The target is a FeoA-like domain from a Bacillota protein annotated as part of a ferrous iron transporter.

Target sequence: MKTLKEAKVKETVIVTAVHGSGAIKRRVMDMGITKGVQIYVRKVAPLGDPIEITVRNYELSIRKADAEIIQVETA

The binder was a nanobody of 120 residues, numbered here sequentially rather than by an antibody scheme.

Starting nanobody: DVQLVESGGGLVQPGGSLRLSCAASGDTFSIFQMGWYRQAPGKQRELVATILTIGPTKYADSVKGRFTISRDNAKNTVYLQMNSLRPEDTAVYYCNAISYTEDGDEYDYWGQGTLVTVSS

Co-folded model of the target and the binder:
């Protein structure tokens, strides 16, 4: 299972599932990260956290821990 | 379901201002984005501005610097402040909301629209 945490800089991925429950899942979903959406990894901070992404033409930052619940496939 | 009610449209002279409002009701807790689209006669509906529940916004290039989208969290209401209005801003303005399901799918909801006319 590949997650957004394992996506590489300049990779485009497609969300296949958002796992977990409760506040963490809501935080991810409130960013507009739903099934079928494309995510472009713009850059990753030096320690691997946060991950800078483009979603729905928004430029967003996501923590490594939240990226772990986002199952993806390479576009 | 989600219901959206727009208000604030009307006739205004070029250079004038209007503020549109859109109140969301129903199952609003899963809404992650709200926004405004417009459709001028004979044209396709186009994005004007959107706002994520978490705060970030985006705008069409044609309205940047003139229009501001904002949200009142307590009222589930989104606003579009339109300044420096031009005749080419004349359109029906539609409120849009997007919600998610527990399964990670999304649904779009639309208001019925409010007419904005910019004319001398």

The site on the target comprised helical residues Lys25, Arg26, Met29, Asp30 and Met31, loop residues Gly32, Thr34, Lys35, Arg56 and Asn57, and strand residues Tyr58 and Leu60. The nanobody's CDR2 lay mainly against Tyr58 and Leu60, CDR3 ran past the helix toward Lys35, and CDR1 sat between them. All structures and binding changes described here were computed, not measured. Each variant was built on and compared with the reference, the best design up to that point.

Leu52Gln, in CDR2, gave a large predicted loss. The leucine had packed against target Tyr58 and Leu60, whereas glutamine reached only Tyr58. Binder Gln33 and Thr50 also lost their hydrogen bonds to Tyr58, and binder Lys58 lost its bond to the backbone of target Arg56, although binder Thr53 gained contact with target Asp30. A polar amide probably suited this hydrophobic patch poorly.

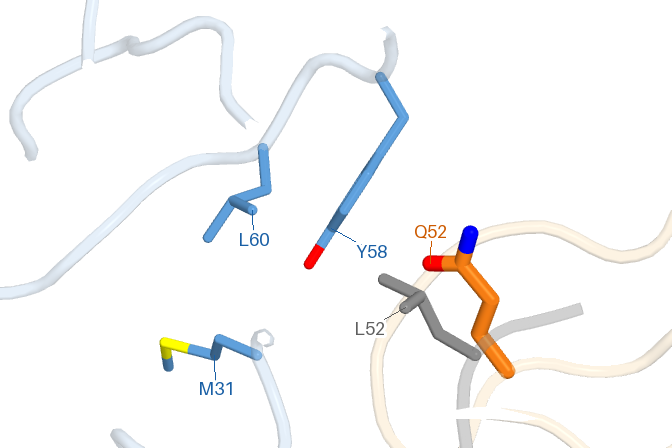
Leu52Gln beside target Met31, Tyr58 and Leu60, with the old side chain in gray, the new one in orange and target residues in blue. Dashes in these pictures mark polar contacts in a single prediction; only those that persist from model to model count as bonds in the text.

With Asp108Glu, in CDR3, predicted binding was improved, and this variant became the reference. Neither acid made a lasting contact with the target, so the interface offered no explanation for the gain.

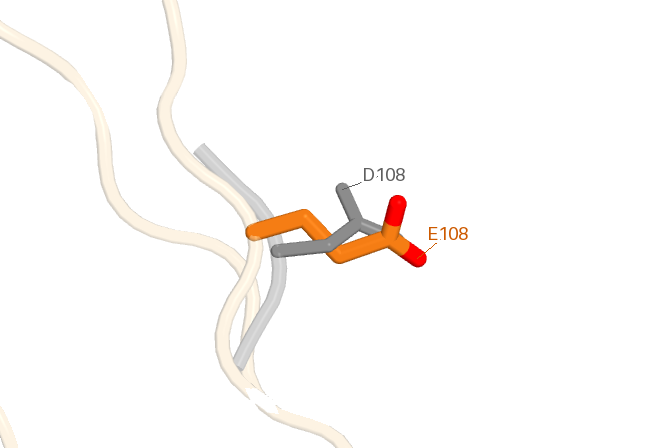
Asp108Glu, with no target residue near enough to be drawn.

Tyr100Gln, also in CDR3, lowered predicted affinity. Tyrosine had packed on target Met29 and Asp30 and hydrogen-bonded to Asp30. Glutamine bonded to the Met29 backbone and lay against Met29 and Thr34, leaving Asp30 behind. The new contacts apparently did not replace a broad ring carrying a hydroxyl.

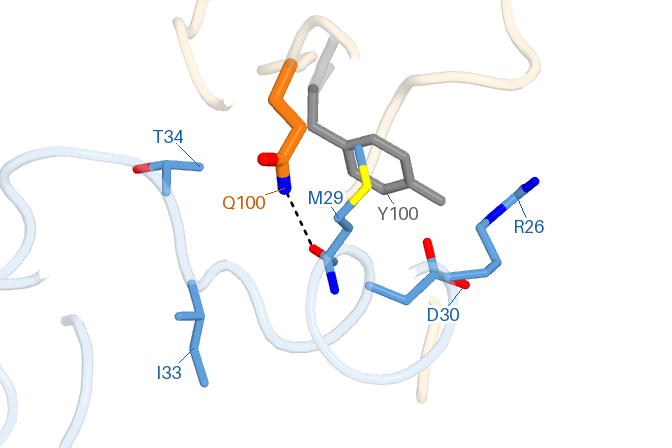
Tyr100Gln with target Arg26, Met29, Asp30, Ile33 and Thr34.

The CDR2 mutation Ile51Val made the nanobody much less likely to bind, by the model. Isoleucine had only grazed target Tyr58, and valine had no stable contact. However, binder Gln33 stopped packing on Tyr58 and binder Leu52 came away from target Leu60. This suggested that Ile51 supported its neighbors from behind, a role that even one missing carbon could disturb.

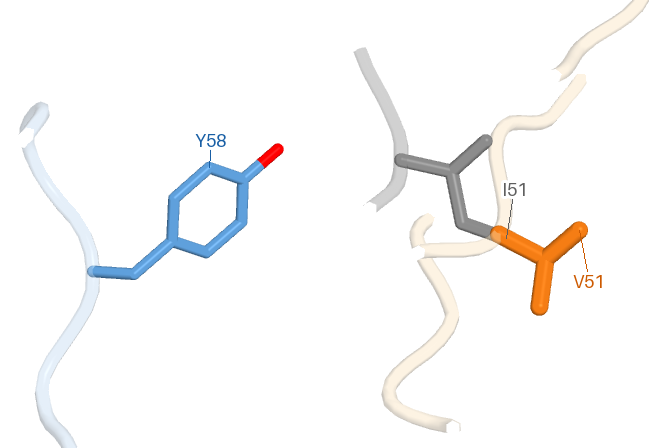
Ile51Val near target Tyr58.

Predicted binding was reduced by Pro56Leu, further along CDR2. Leucine covered target Tyr58 and Leu60 as proline had, but binder Leu52 shifted from Leu60 to target Met31. Proline restricts the backbone, and its ring may have held the loop in the shape that placed Leu52.

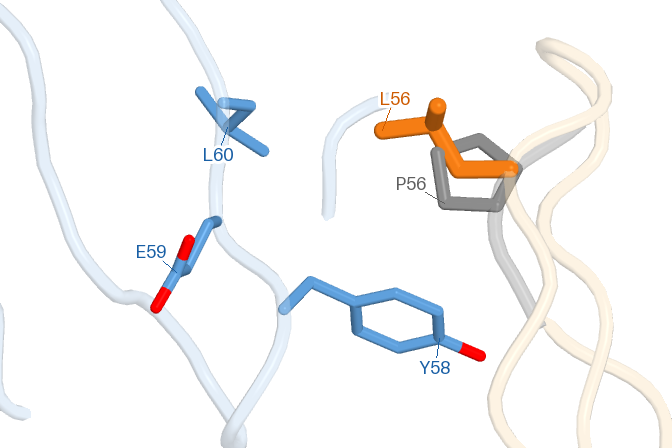
Pro56Leu with target Tyr58, Glu59 and Leu60.

Glu102His, in CDR3, brought a large predicted loss. The glutamate had hydrogen-bonded to target Lys25 through its own backbone. The histidine variant could not be placed on the target with confidence, so its contacts were unknown. Removing a negative charge near the lysine was one possible cause.

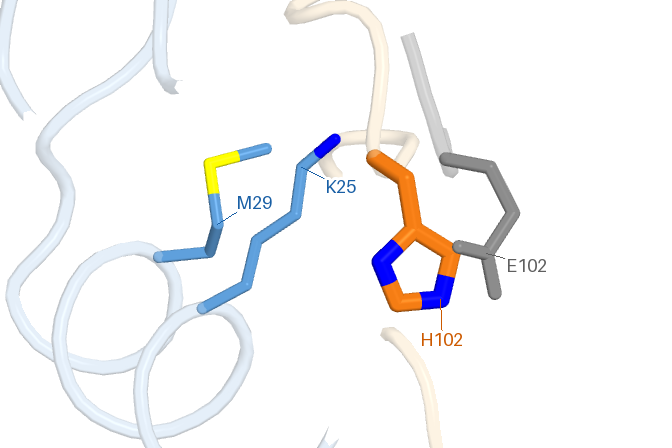
Glu102His laid onto the earlier design's pose, with target Lys25 and Met29.

For the CDR3 pair Gly104Tyr/Asp105Gly, predicted affinity was lower. Tyr104 kept glycine's backbone-to-backbone hydrogen bond with target Lys35 and added packing on target Ala17, Val18, Met29 and Lys35. Gly105, however, only brushed target Thr34, where aspartate had formed a salt bridge with Lys35, and binder Asp103 lost its backbone bond to that lysine. The added packing may not have made up for these polar contacts, but the effects of the two mutations could not be separated.

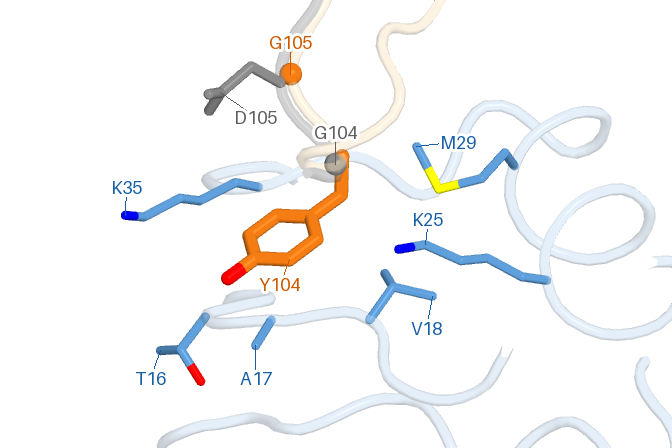
Gly104Tyr/Asp105Gly with target Thr16, Ala17, Val18, Lys25, Met29 and Lys35.

Tyr100Ser/Gly104Arg sharply reduced predicted binding. Serine touched target Thr34 in place of Met29 and Asp30, while arginine lay on target Lys35 and Gly36 without glycine's backbone bond. Binder Asp103 and Asp105 lost their bonds to Lys35, Glu102 traded its backbone bond to target Lys25 for packing and a salt bridge, and Thr53 met target Asp30. Both the missing ring and a positive charge placed near lysines could have contributed.

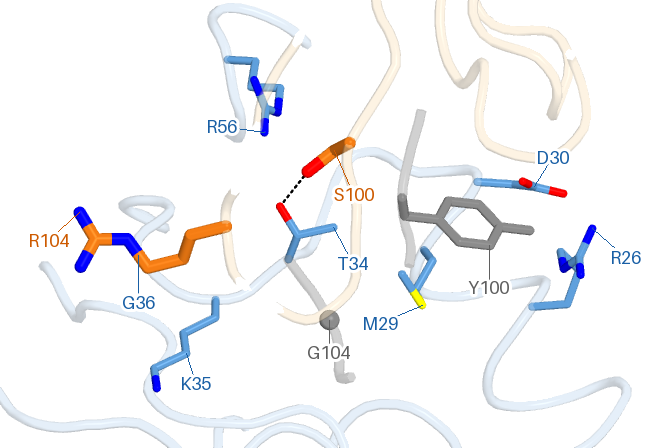
Tyr100Ser/Gly104Arg with target Arg26, Met29, Asp30, Thr34, Lys35, Gly36 and Arg56.

Tyr100Glu resulted in a predicted loss. Like glutamine, glutamate rested on target Met29 and Thr34 and gave up Asp30. Binder Thr53 picked up contact with Asp30, and Gln33 no longer packed on target Tyr58. Since neutral glutamine had also fared poorly, the absent tyrosine was a likelier cause than charge repulsion alone.

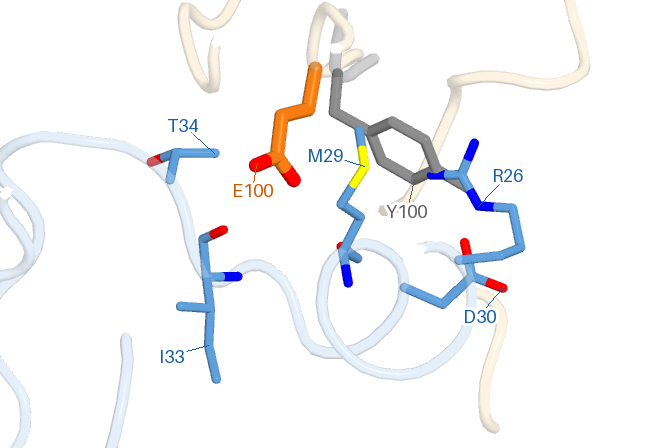
Tyr100Glu with target Arg26, Met29, Asp30, Ile33 and Thr34.

Glu106Ser, in CDR3, raised predicted affinity and joined Asp108Glu in the reference. Glutamate had made a hydrogen bond to target Thr34 and a salt bridge to target Arg56, whereas serine simply packed on Thr34. The salt bridge from binder Asp105 to target Lys35 disappeared too. These contacts did not account for the gain, although exposed salt bridges often contribute little because water competes for both partners.

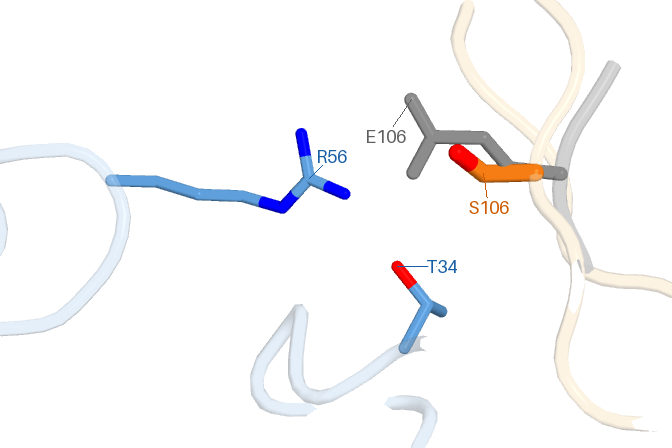
Glu106Ser with target Thr34 and Arg56.

Glu102Asp left predicted binding essentially unchanged and was not kept. The shorter acid preserved the backbone hydrogen bond to target Lys25. Together with the histidine result, this suggested that charge mattered more here than reach.

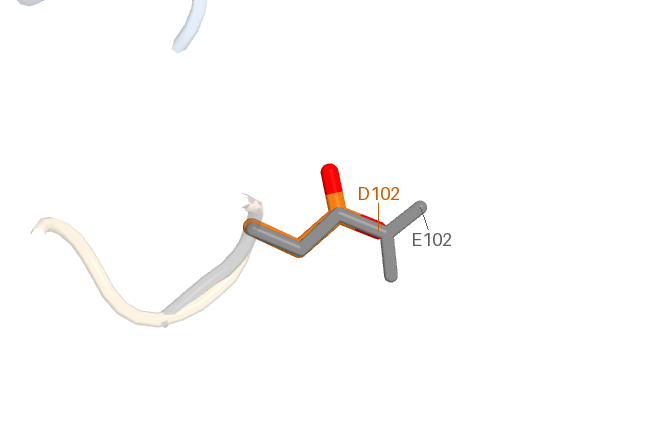
Glu102Asp, with no target residue close enough to appear.

With Gly104Asp, predicted affinity stayed about the same, and glycine was retained. Aspartate kept the backbone bond to target Lys35, packed on Val18 and Lys35, hydrogen-bonded to the Val18 backbone and formed a salt bridge with Lys25. Binder Phe32 also reached target Thr34. Meanwhile, binder Tyr100 lost its hold on target Asp30 and Glu102 lost its backbone bond to Lys25, so the gains and losses may have canceled.

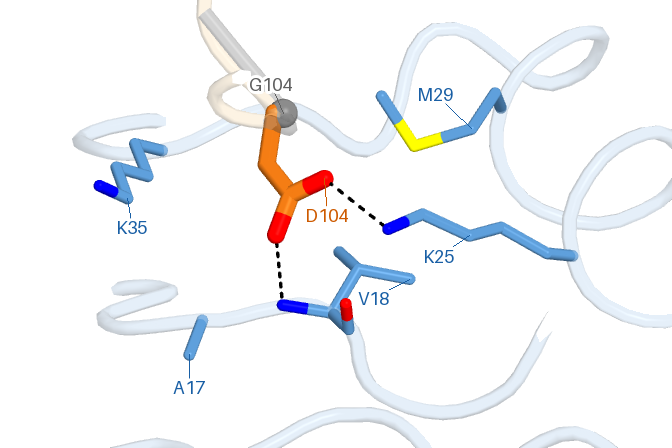
Gly104Asp with target Ala17, Val18, Lys25, Met29 and Lys35.

Pro56Leu, now on the reference carrying Ser106, again gave a predicted loss. This time leucine reached target Tyr58 but not Leu60. Binder Leu52 once more left Leu60, and Gln33 lost its hydrogen bond to Tyr58. The salt bridge from binder Asp105 to target Lys35 returned but apparently did not compensate.

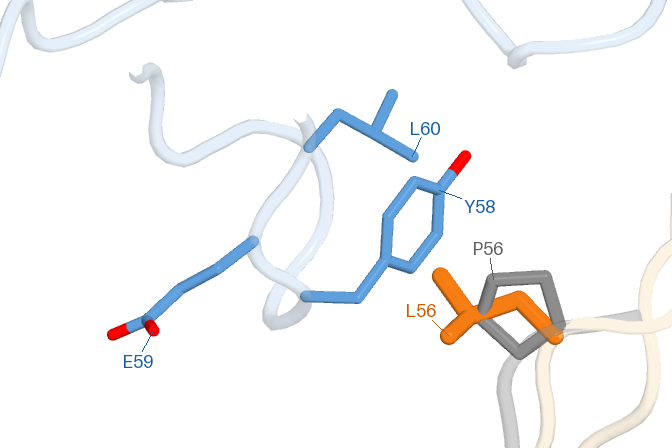
Pro56Leu on the updated reference, with target Tyr58, Glu59 and Leu60.

Asp105Ser made no appreciable difference to predicted binding and was set aside. In this reference the aspartate only skimmed target Thr34 and Lys35. Serine did likewise and also grazed target Met29, while binder Phe32 gained contact with Thr34. With its salt bridge already gone, the acid seemed to have little to lose.

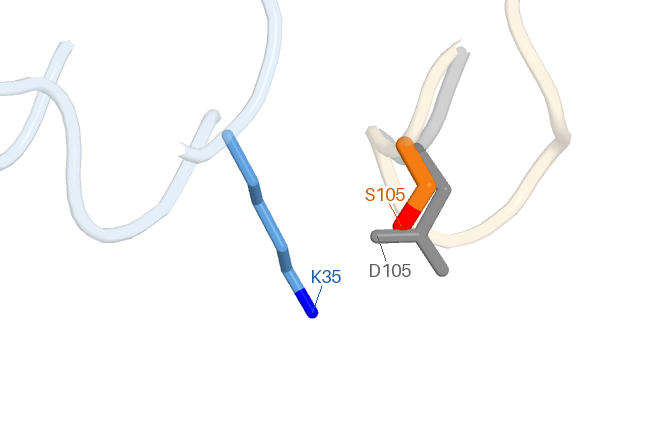
Asp105Ser beside target Lys35.

The CDR2 double mutant Pro56Leu/Lys58Leu was less likely to bind, by the model. Leu56 kept only target Tyr58, and binder Leu58 hardly reached target Asn57, where lysine had packed on both Asn57 and Tyr58. Binder Gln33 and Thr50 lost their hydrogen bonds to Tyr58, and Leu52 lost target Leu60, although Asp105 and Ser106 gained bonds to target Lys35 and Arg56, respectively. Pro56Leu alone had already lowered predicted affinity, so the part played by Lys58Leu remained unclear.

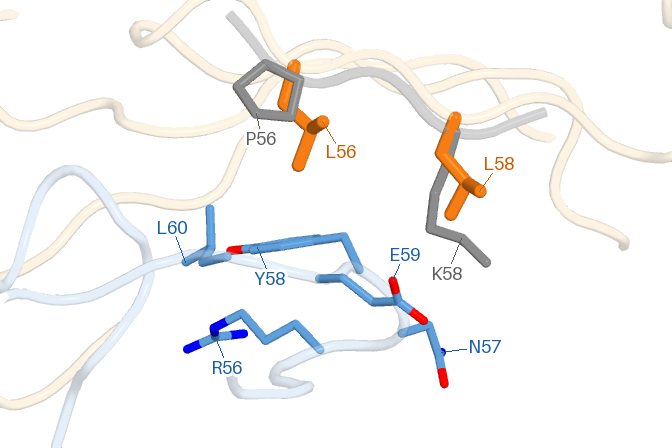
Pro56Leu/Lys58Leu with target Arg56, Asn57, Tyr58, Glu59 and Leu60.

After Leu52Pro, predicted affinity was far lower. Proline, like glutamine earlier, touched target Tyr58 but missed Leu60. New hydrogen bonds formed from binder Lys58 to the target Asn57 backbone and from Ser106 to target Arg56. Nonpolar character alone was evidently insufficient, and the position probably needed leucine's reach and shape.

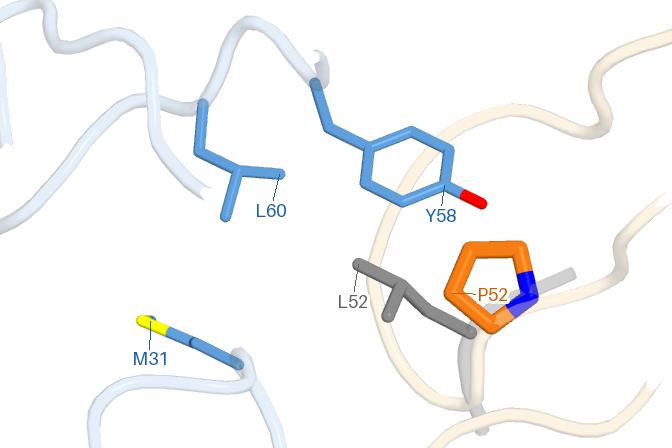
Leu52Pro with target Met31, Tyr58 and Leu60.

Gly104Glu produced neither a clear predicted gain nor a loss, and the reference stood. Glutamate maintained the backbone bond to target Lys35, packed on Val18, Lys25, Met29 and Lys35, and formed salt bridges with both lysines. As with aspartate, a richer set of contacts brought no predicted benefit, perhaps because burying a charge and ordering a flexible side chain carry costs.

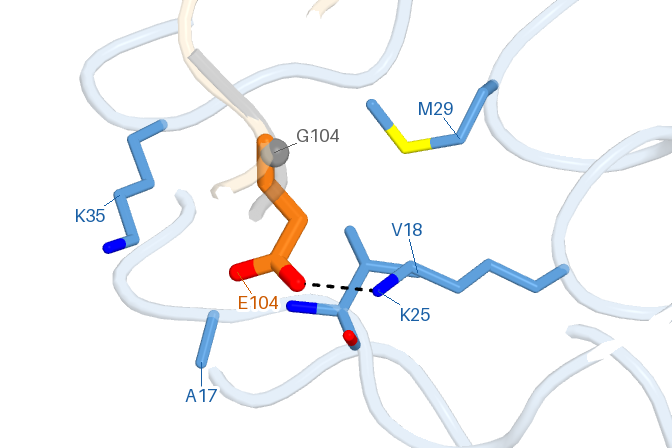
Gly104Glu with target Ala17, Val18, Lys25, Met29 and Lys35.

Phe29Ser/Gln33Glu, in CDR1, gave a predicted gain and became the reference. Binder Phe29 had lightly touched target Arg26, while serine made no persistent contact. Glu33 kept the hydrogen bond to target Tyr58 and packed against it as well. A carboxylate is a good acceptor for a tyrosine hydroxyl, but neither mutation was tried alone, so the gain could not be assigned to either.

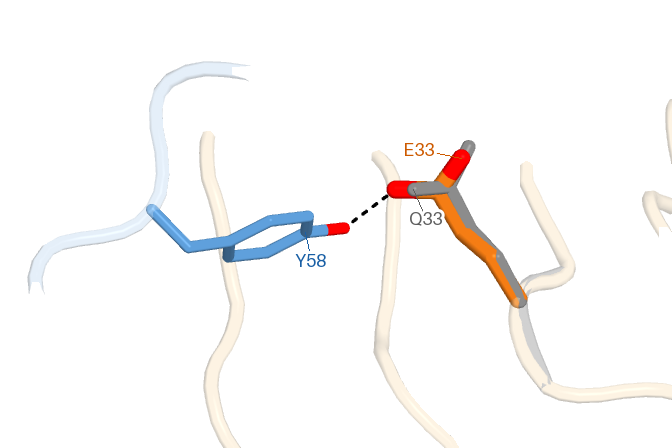
Gln33Glu beside target Tyr58.

The best design overall carried Phe29Ser/Gln33Glu/Glu106Ser/Asp108Glu. Its predicted binding was greatly improved over the starting nanobody, and its interface was modeled with confidence.

Final nanobody: DVQLVESGGGLVQPGGSLRLSCAASGDTSSIFEMGWYRQAPGKQRELVATILTIGPTKYADSVKGRFTISRDNAKNTVYLQMNSLRPEDTAVYYCNAISYTEDGDSYEYWGQGTLVTVSS

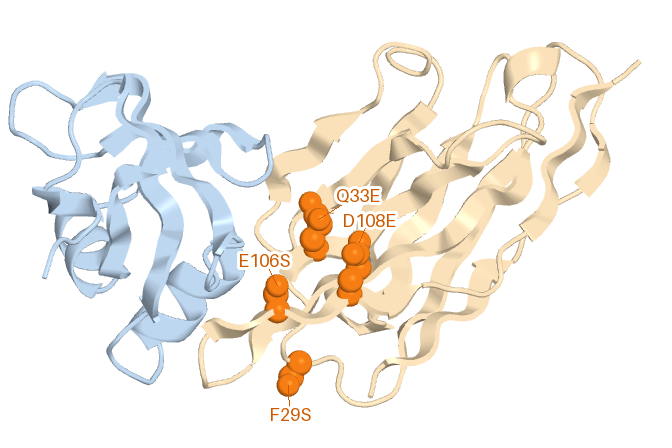
The whole final complex, with the target in pale blue, the binder in pale orange and side chains that differ from the start as orange spheres.

The predictions favored, above all, a close fit to target Tyr58 and Leu60. Binder Leu52 and Pro56 supplied nonpolar packing there, with Ile51 apparently supporting them, and every variant in which Leu52 or its replacement left Leu60 had lower predicted affinity. Around that patch, the best design had hydrogen-bonding side chains at binder positions 33 and 50 for Tyr58, and Lys58 bonding to the target Arg56 backbone. At the target helix, the predictions preferred tyrosine at binder position 100, over Met29 and Asp30, and an acid at 102, near Lys25. Binder Phe32 and Ile54 also packed around target Asp30 but were never varied.

Elsewhere in CDR3, the predictions favored a small serine at 106 against target Thr34 and, for no visible reason, glutamate at 108. Glycine sufficed at 104 for the backbone bond to target Lys35, and acids there added no predicted affinity. The changes to avoid, by the model, were the substitutions tried at binder positions 51, 52 and 56, smaller polar replacements for Tyr100, and histidine at 102. Additional salt bridges were not in themselves a sign of better predicted binding.